# Mutating a minibinder against a Paenibacillus SLH domain

The target comes from a Paenibacillus protein containing an S-layer homology (SLH) domain. Its binding site is a largely hydrophobic surface of helices, bordered by loops and charged residues. The binder has 75 residues in three helices.

Target sequence: MNGYADGSFKPNATITRAEMVTMISRVMNLSVLSTGARASYSDVSSGHWAADAIEQASSAKLIQGISASSFAPDRKAARAEAVTLILRALESDSKIKAMIEGL

Starting binder: DKQEIMNFIAVLQIILEYADPKDDPREDVKKLIKKLERIRNKLYKKFKGVDYSKSIEFGKKAFDEFKADFEKAQQ

A model of the two together, with the target as the first chain:
Amino acid sequence: MNGYADGSFKPNATITRAEMVTMISRVMNLSVLSTGARASYSDVSSGHWAADAIEQASSAKLIQGISASSFAPDRKAARAEAVTLILRALESDSKIKAMIEGL
Amino acid sequence: DKQEIMNFIAVLQIILEYADPKDDPREDVKKLIKKLERIRNKLYKKFKGVDYSKSIEFGKKAFDEFKADFEKAQQ
Repeated sequence: MNGYADGSFKPNATITRAEMVTMISRVMNLSVLSTGARASYSDVSSGHWAADAIEQASSAKLIQGISASSFAPDRKAARAEAVTLILRALESDSKIKAMIEGL
Repeated sequence: DKQEIMNFIAVLQIILEYADPKDDPREDVKKLIKKLERIRNKLYKKFKGVDYSKSIEFGKKAFDEFKADFEKAQQ
């Protein structure tokens, strides 16, 4: 078996912080969690392909920049960051949170 | 819908699998990953009739589509 599923699944391929936040924003509606405050990072212009997702996730306090002015969108997403973001997102959805707590 | 919720969890788990494992030996990271696994396992037990291999396939397909979109956007 040449492992077509294994070939299409590449565990050593690493997503960036911009990709991680954008993927989560596509499966969750982060705009309802936003406080309206804008996160402004000098390394994320308004035309950046992930700018909206980064602003929404930062405004919802699901993820932070590496400093007050830098997000590092092309940096590899650490697993610690990913799991923290995921857990925060799950707690933000009241239906999922209630199901988790009712276990 | 139970299947939709488990599909959603599978996407999140796959995003985690593609994150950089550099910090996995840290004890605080291990605890957080275990917490997510416990949530998933409890949902598996509660949601009878969910086809979890179908959820994994959905998550892999969604991830591949996201990556293709991102590669296009970075050109």

Binder helices 1 and 2 cover a nonpolar patch that includes target Val27, Val83, Ile86 and Leu90, while helix 3 lies against target Met23 and Trp49. All structures and binding outcomes here are computed, not measured. Each mutant is compared with the parent sequence, meaning the best design so far, and mutations always refer to the binder.

## Glu17Asn

Glu17Asn leaves predicted affinity essentially unchanged. Glu17, in helix 1, only grazes target Arg79, and asparagine finds no stable partner, so little is given up. Binder Ile33 also loses touch with Arg79. The parent sequence stays.

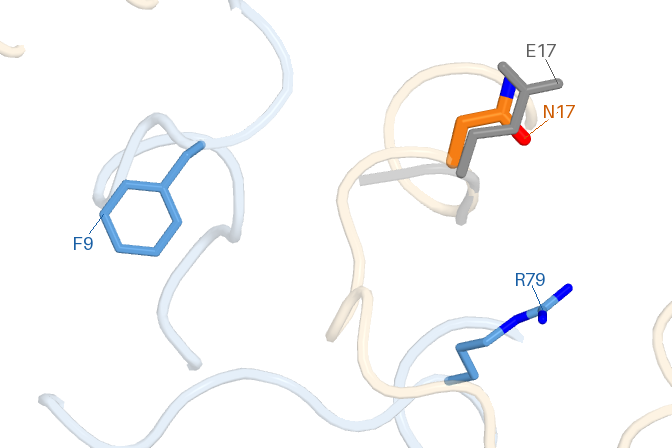
Glu17Asn near target Phe9 and Arg79, with the old side chain gray, the new one orange and target residues blue. Only one of the repeated predictions is pictured each time, with dashes for its possible hydrogen bonds; the text follows the consensus of the predictions, so the two can differ.

## Glu17Gln

The Glu17Gln mutant is neither a better nor a poorer predicted binder. Glutamine trades the marginal contact with target Arg79 for a backbone hydrogen bond with target Lys10. That bond brings no evident benefit, and the mutation is set aside.

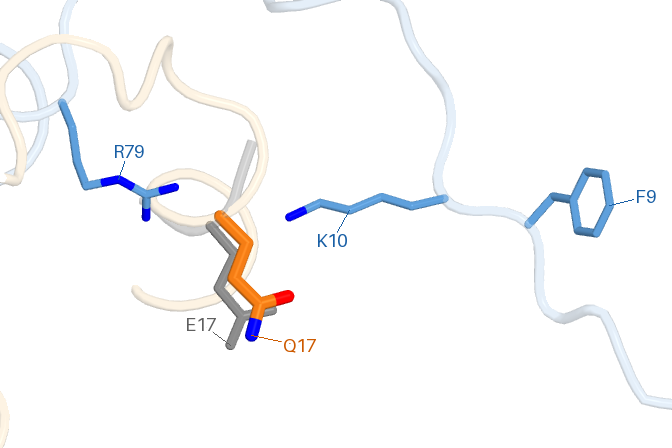
Glu17Gln with target Phe9, Lys10 and Arg79.

## Phe8Ile

Phe8Ile is expected to enhance affinity greatly. In helix 1, phenylalanine touches target Val27, Met28, Leu90 and Ile96, whereas isoleucine reaches only Val27. However, binder Leu12 now meets target Val27 and Met28, and binder Leu43 meets target Leu103. Removing the bulky ring may let neighbouring side chains settle against the target. This mutant becomes the parent sequence.

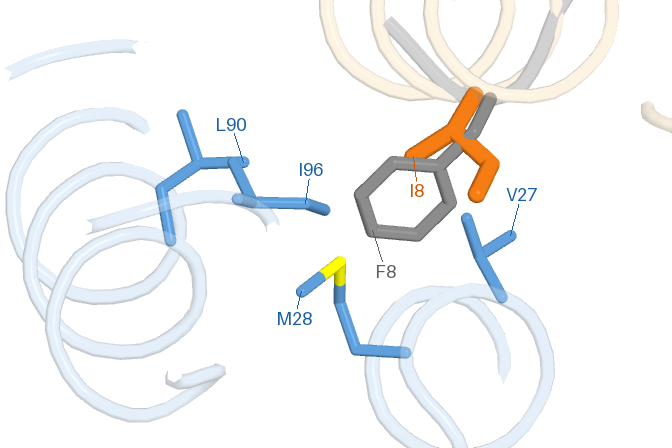
Phe8Ile with target Val27, Met28, Leu90 and Ile96.

## Asp69Trp + Phe70Asp

Asp69Trp + Phe70Asp gives a far poorer predicted binder and is discarded. In helix 3, Trp69 reaches target Trp49 but gives up the salt bridge to target Arg26. Phe70 rests on target Glu19, Thr22, Met23 and Trp49; aspartate abandons that packing and puts a negative charge beside Glu19. Binder Leu12 also loses target Val27 and Met28. Either mutation could be responsible.

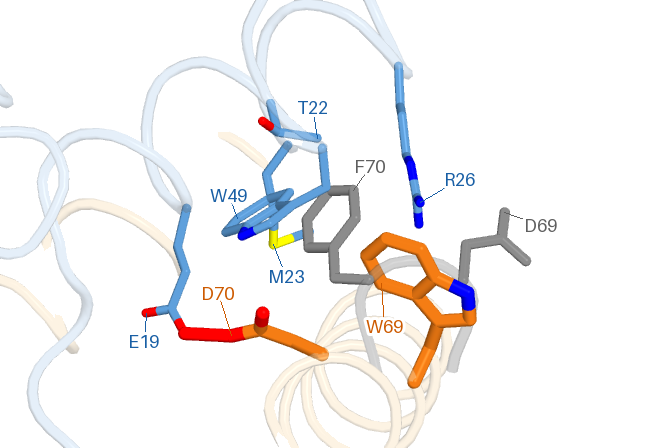
Asp69Trp + Phe70Asp with target Glu19, Thr22, Met23, Arg26 and Trp49.

## Ile5Val + Tyr18Trp + Phe70Leu

A large drop in affinity is predicted for Ile5Val + Tyr18Trp + Phe70Leu, so the parent sequence stands. In helix 1, Val5 still touches target Met99, and Trp18 keeps the backbone hydrogen bond to target Ile15 while adding packing against it and target Pro11. Leu70 retains target Glu19 and Trp49 but not Thr22 or Met23, and binder Leu12 slips off target Val27 and Met28. These losses may outweigh what the tryptophan adds.

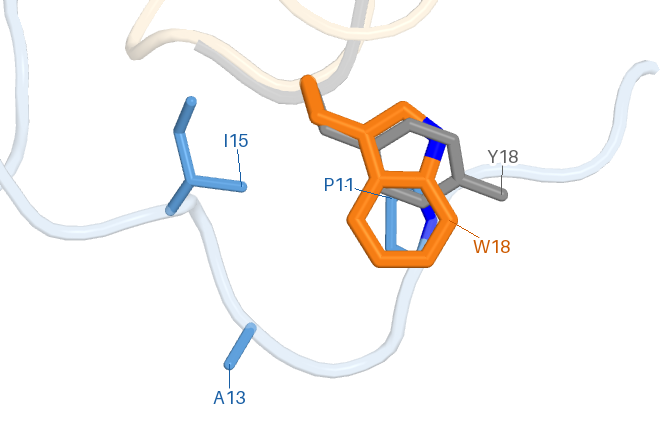
Tyr18Trp with target Pro11, Ala13 and Ile15.

## Glu17Asp

With Glu17Asp, predicted affinity holds roughly level. The shorter acid forms a salt bridge with target Arg79, which binder Pro21 now touches too. Meanwhile binder Ile33 loses Arg79, and binder Lys42 and Leu43 lose target Leu103. Gains and losses may cancel, and the mutant is not adopted.

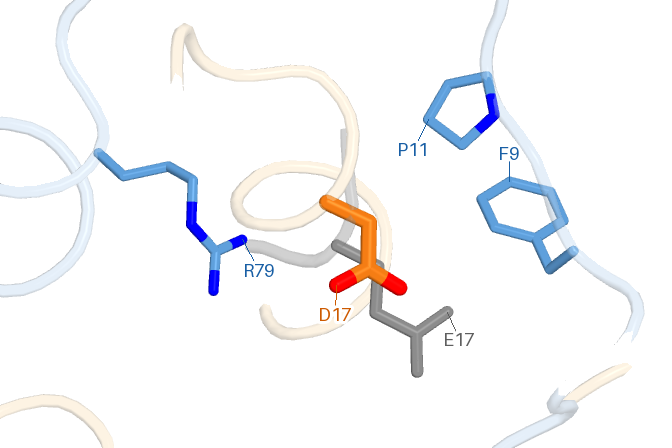
Glu17Asp with target Phe9, Pro11 and Arg79.

## Val29Thr + Leu36Phe

Val29Thr + Leu36Phe makes no appreciable difference to predicted binding. Both lie in helix 2. Threonine, similar in shape to valine, still sits on target Ala80. Phe36 keeps target Ile86 and exchanges Leu87 for Leu90, swapping one hydrophobic partner for another. The parent sequence is unchanged.

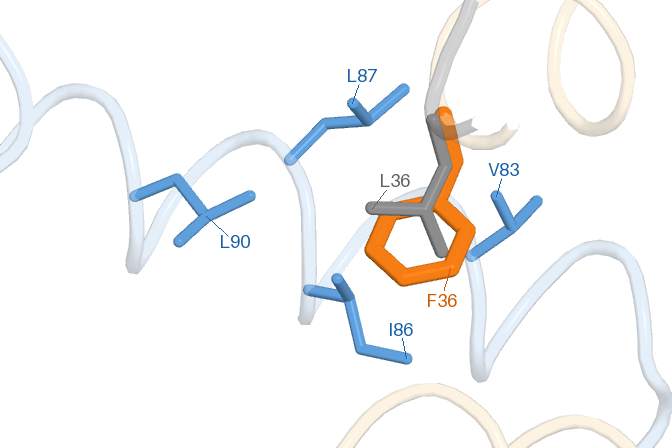
Leu36Phe with target Val83, Ile86, Leu87 and Leu90.

## Tyr18Asn + Leu36Phe + Lys42Arg

Tyr18Asn + Leu36Phe + Lys42Arg is a better predicted binder, and all three mutations enter the parent sequence. Asn18 preserves the backbone hydrogen bond to target Ile15, which needs no aromatic ring. Phe36 again shifts from target Leu87 to Leu90. In helix 2, Arg42 packs against target Leu103 as lysine does, and adds a hydrogen bond to its backbone. That bond is a plausible contributor, although no mutant tests it alone.

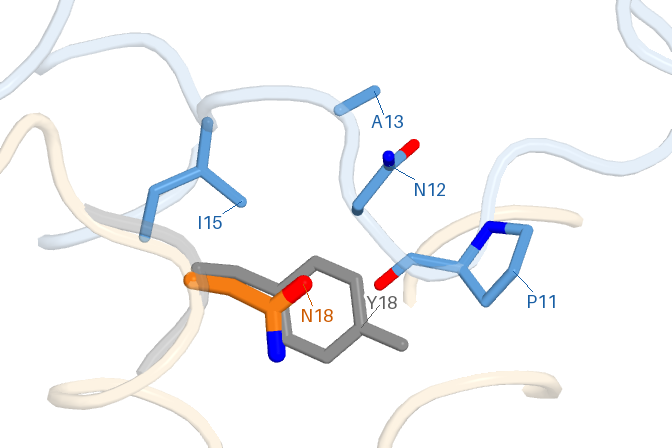
Tyr18Asn with target Pro11, Asn12, Ala13 and Ile15.

## Asp24Trp + Phe70Met

Asp24Trp + Phe70Met is expected to reduce affinity and is not kept. Asp24, in the loop after helix 1, packs against target Arg79 and forms a salt bridge with it; tryptophan merely brushes it. Met70 keeps target Glu19 and Trp49 but loses Thr22 and Met23. Both the missing charge pair and the missing ring could matter.

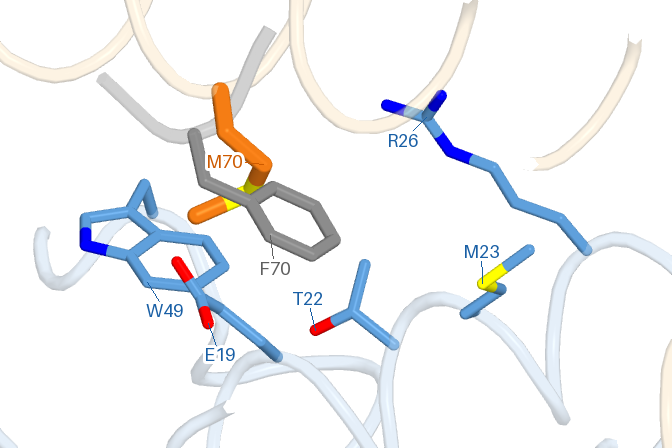
Phe70Met with target Glu19, Thr22, Met23, Arg26 and Trp49.

## Ile15Val + Lys46Ser + Ala73Phe

The Ile15Val + Lys46Ser + Ala73Phe mutant is a poorer predicted binder and is dropped. Val15 in helix 1 still meets target Met23 and Ile24, and Phe73 in helix 3 touches target Trp49, as alanine does. In helix 2, Ser46 keeps target Leu103 but loses lysine's hydrogen bond to the backbone of target Gly102. Binder Arg42's bond to Leu103 and binder Lys67's salt bridge with target Glu19 also vanish, suggesting that weakened polar anchoring contributes.

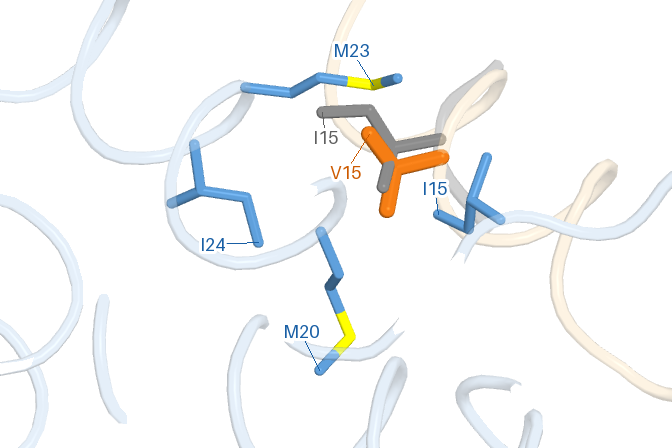
Ile15Val with target Ile15, Met20, Met23 and Ile24.

## Ile5Met + Val11Trp + Asp24Ala

Predicted affinity falls with Ile5Met + Val11Trp + Asp24Ala, and the parent sequence is retained. In helix 1, Met5 adds target Ile96 to its contact with Met99. Trp11 keeps target Val27 and gains packing on Met23 and a hydrogen bond to its backbone. Ala24, however, lets go of target Arg79, and binder Asp69 loses target Arg26. The new contacts may not repay the broken salt bridges.

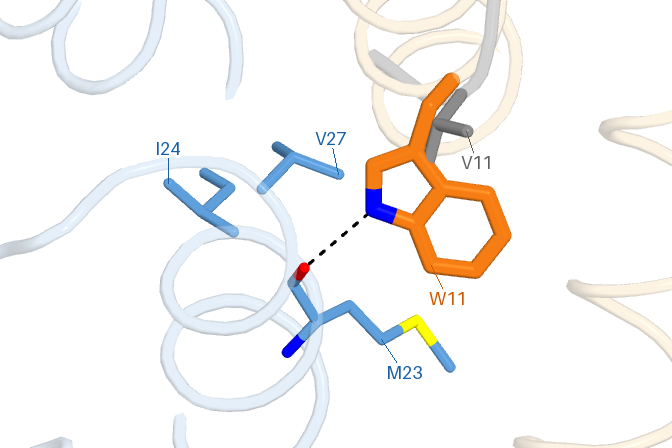
Val11Trp with target Met23, Ile24 and Val27.

## Asp1Glu + Arg42Met + Ala73Tyr

Asp1Glu + Arg42Met + Ala73Tyr yields a poorer predicted binder, so none is kept. Either acid at the binder's N-terminus only skims target Lys95. Met42 packs against target Leu103, but its side chain cannot donate arginine's hydrogen bond. Tyr73 stays on target Trp49 while binder Gln74 loses it, and binder Leu43 loses Leu103. The missing bond or crowding by tyrosine might explain the decline.

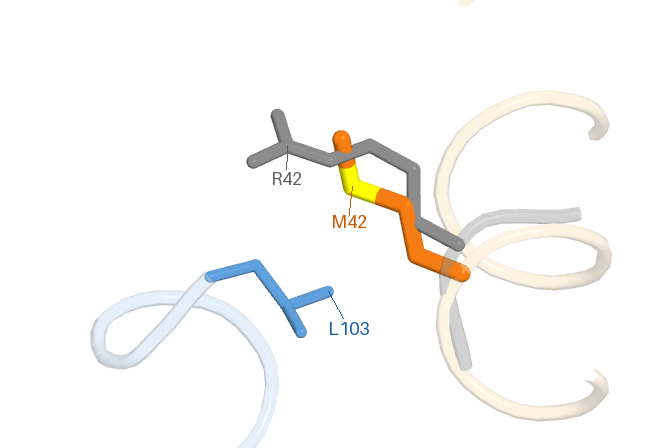
Arg42Met with target Leu103.

## Ile8Lys + Glu17Asp

Ile8Lys + Glu17Asp is expected to enhance affinity, and it becomes the parent sequence. Lys8 touches target Val27 as isoleucine does, presumably through its hydrocarbon stem. Asp17 again forms a salt bridge with target Arg79, binder Pro21 joins it there, and binder Ile5 gains target Ile96. Glu17Asp alone is neutral in an earlier parent sequence, so the benefit may depend on Lys8 or on the intervening mutations.

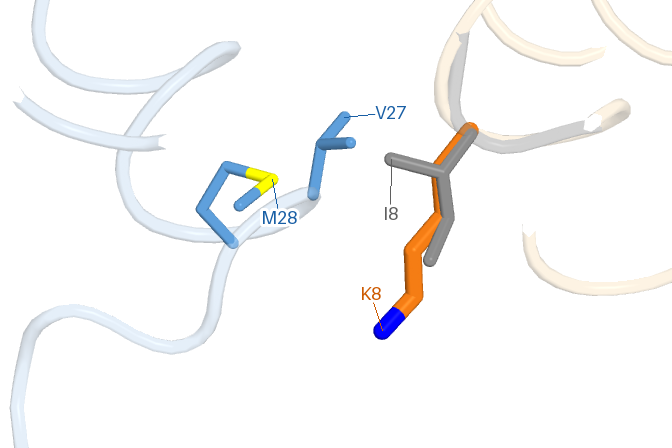
Ile8Lys with target Val27 and Met28.

## Arg42Leu + Leu43Phe + Phe66Leu

Arg42Leu + Leu43Phe + Phe66Leu is a much poorer predicted binder and is discarded. Leu42 touches target Leu103 without the hydrogen bond. Beside it, Phe43 keeps target Met99 but exchanges Leu103 for Ile96 and Ile100. In helix 3, Leu66 keeps target Met23 but leaves Arg26 and Val27 for Glu19, Thr22 and Trp49. Binder Ile5 and Ile9 also lose target Ile96 and Leu90, respectively. The disruption is too widespread to assign to one mutation.

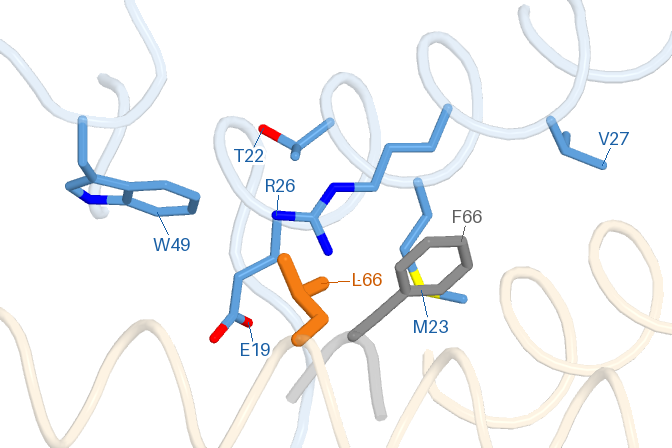
Phe66Leu with target Glu19, Thr22, Met23, Arg26, Val27 and Trp49.

## Leu43Tyr

On its own, Leu43Tyr is expected to reduce affinity. Tyrosine keeps leucine's contacts with target Met99 and Leu103, adds Ile100 and hydrogen-bonds to the backbone of Ile96. Yet binder Ile5 loses target Ile96, and binder Ile9 loses target Leu90. The larger ring may gain its contacts at the expense of helix 1. Leucine stays.

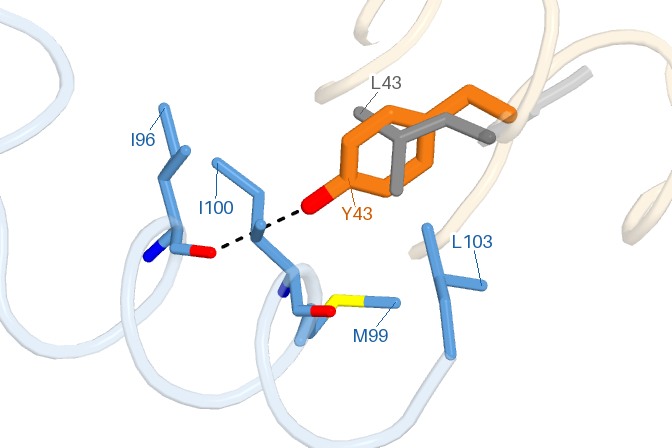
Leu43Tyr with target Ile96, Met99, Ile100 and Leu103.

## Leu43Phe + Phe70Leu

Leu43Phe + Phe70Leu makes a poorer predicted binder, leaving the parent sequence in place. Phe43 adds target Ile100 to Met99 and Leu103, and Leu70 keeps target Glu19, Thr22, Met23 and Trp49. The contacts do not explain the loss, though it agrees with the earlier mutants at both positions.

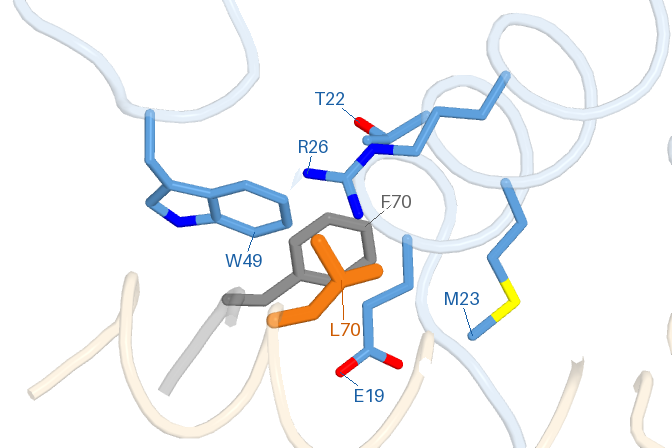
Phe70Leu with target Glu19, Thr22, Met23, Arg26 and Trp49.

## The resulting design

The best design carries Phe8Lys, Glu17Asp, Tyr18Asn, Leu36Phe and Lys42Arg. It is a far better predicted binder than the starting sequence, and its interface is modelled with confidence.

Final binder: DKQEIMNKIAVLQIILDNADPKDDPREDVKKLIKKFERIRNRLYKKFKGVDYSKSIEFGKKAFDEFKADFEKAQQ

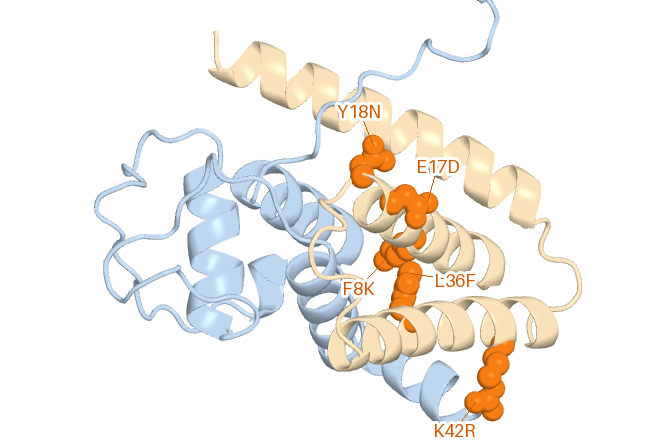
The final complex, with the target pale blue, the binder pale orange and side chains that differ from the start as orange spheres.

## What the predictions favor

The predictions favor a hydrophobic core in which binder Leu12, Ile15, Leu32 and Phe36 together cover target Met23, Ile24, Val27, Met28, Val83, Ile86, Leu87 and Leu90. In helix 3, they favor keeping Phe66 near target Val27 and Phe70 near target Trp49. Every mutant replacing either ring is a poorer predicted binder, though each carries other mutations.

Around this core, the preferred design pairs binder Asp24 with target Arg79, Asp69 with Arg26, and Lys67 with Glu19. Long, basic side chains at binder positions 42 and 46 donate hydrogen bonds to the target's C-terminal backbone. Binder positions 18 and 20 bond backbone to backbone with the target's loops, while position 17 tolerates several polar residues.

The predictions disfavor aromatic bulk at binder positions 8 and 43, where isoleucine or lysine suits the former and leucine the latter. They also argue, less directly, against breaking the salt bridges or placing an acid beside target Glu19. A side chain that makes more contacts can still lower predicted affinity if its neighbours lose theirs.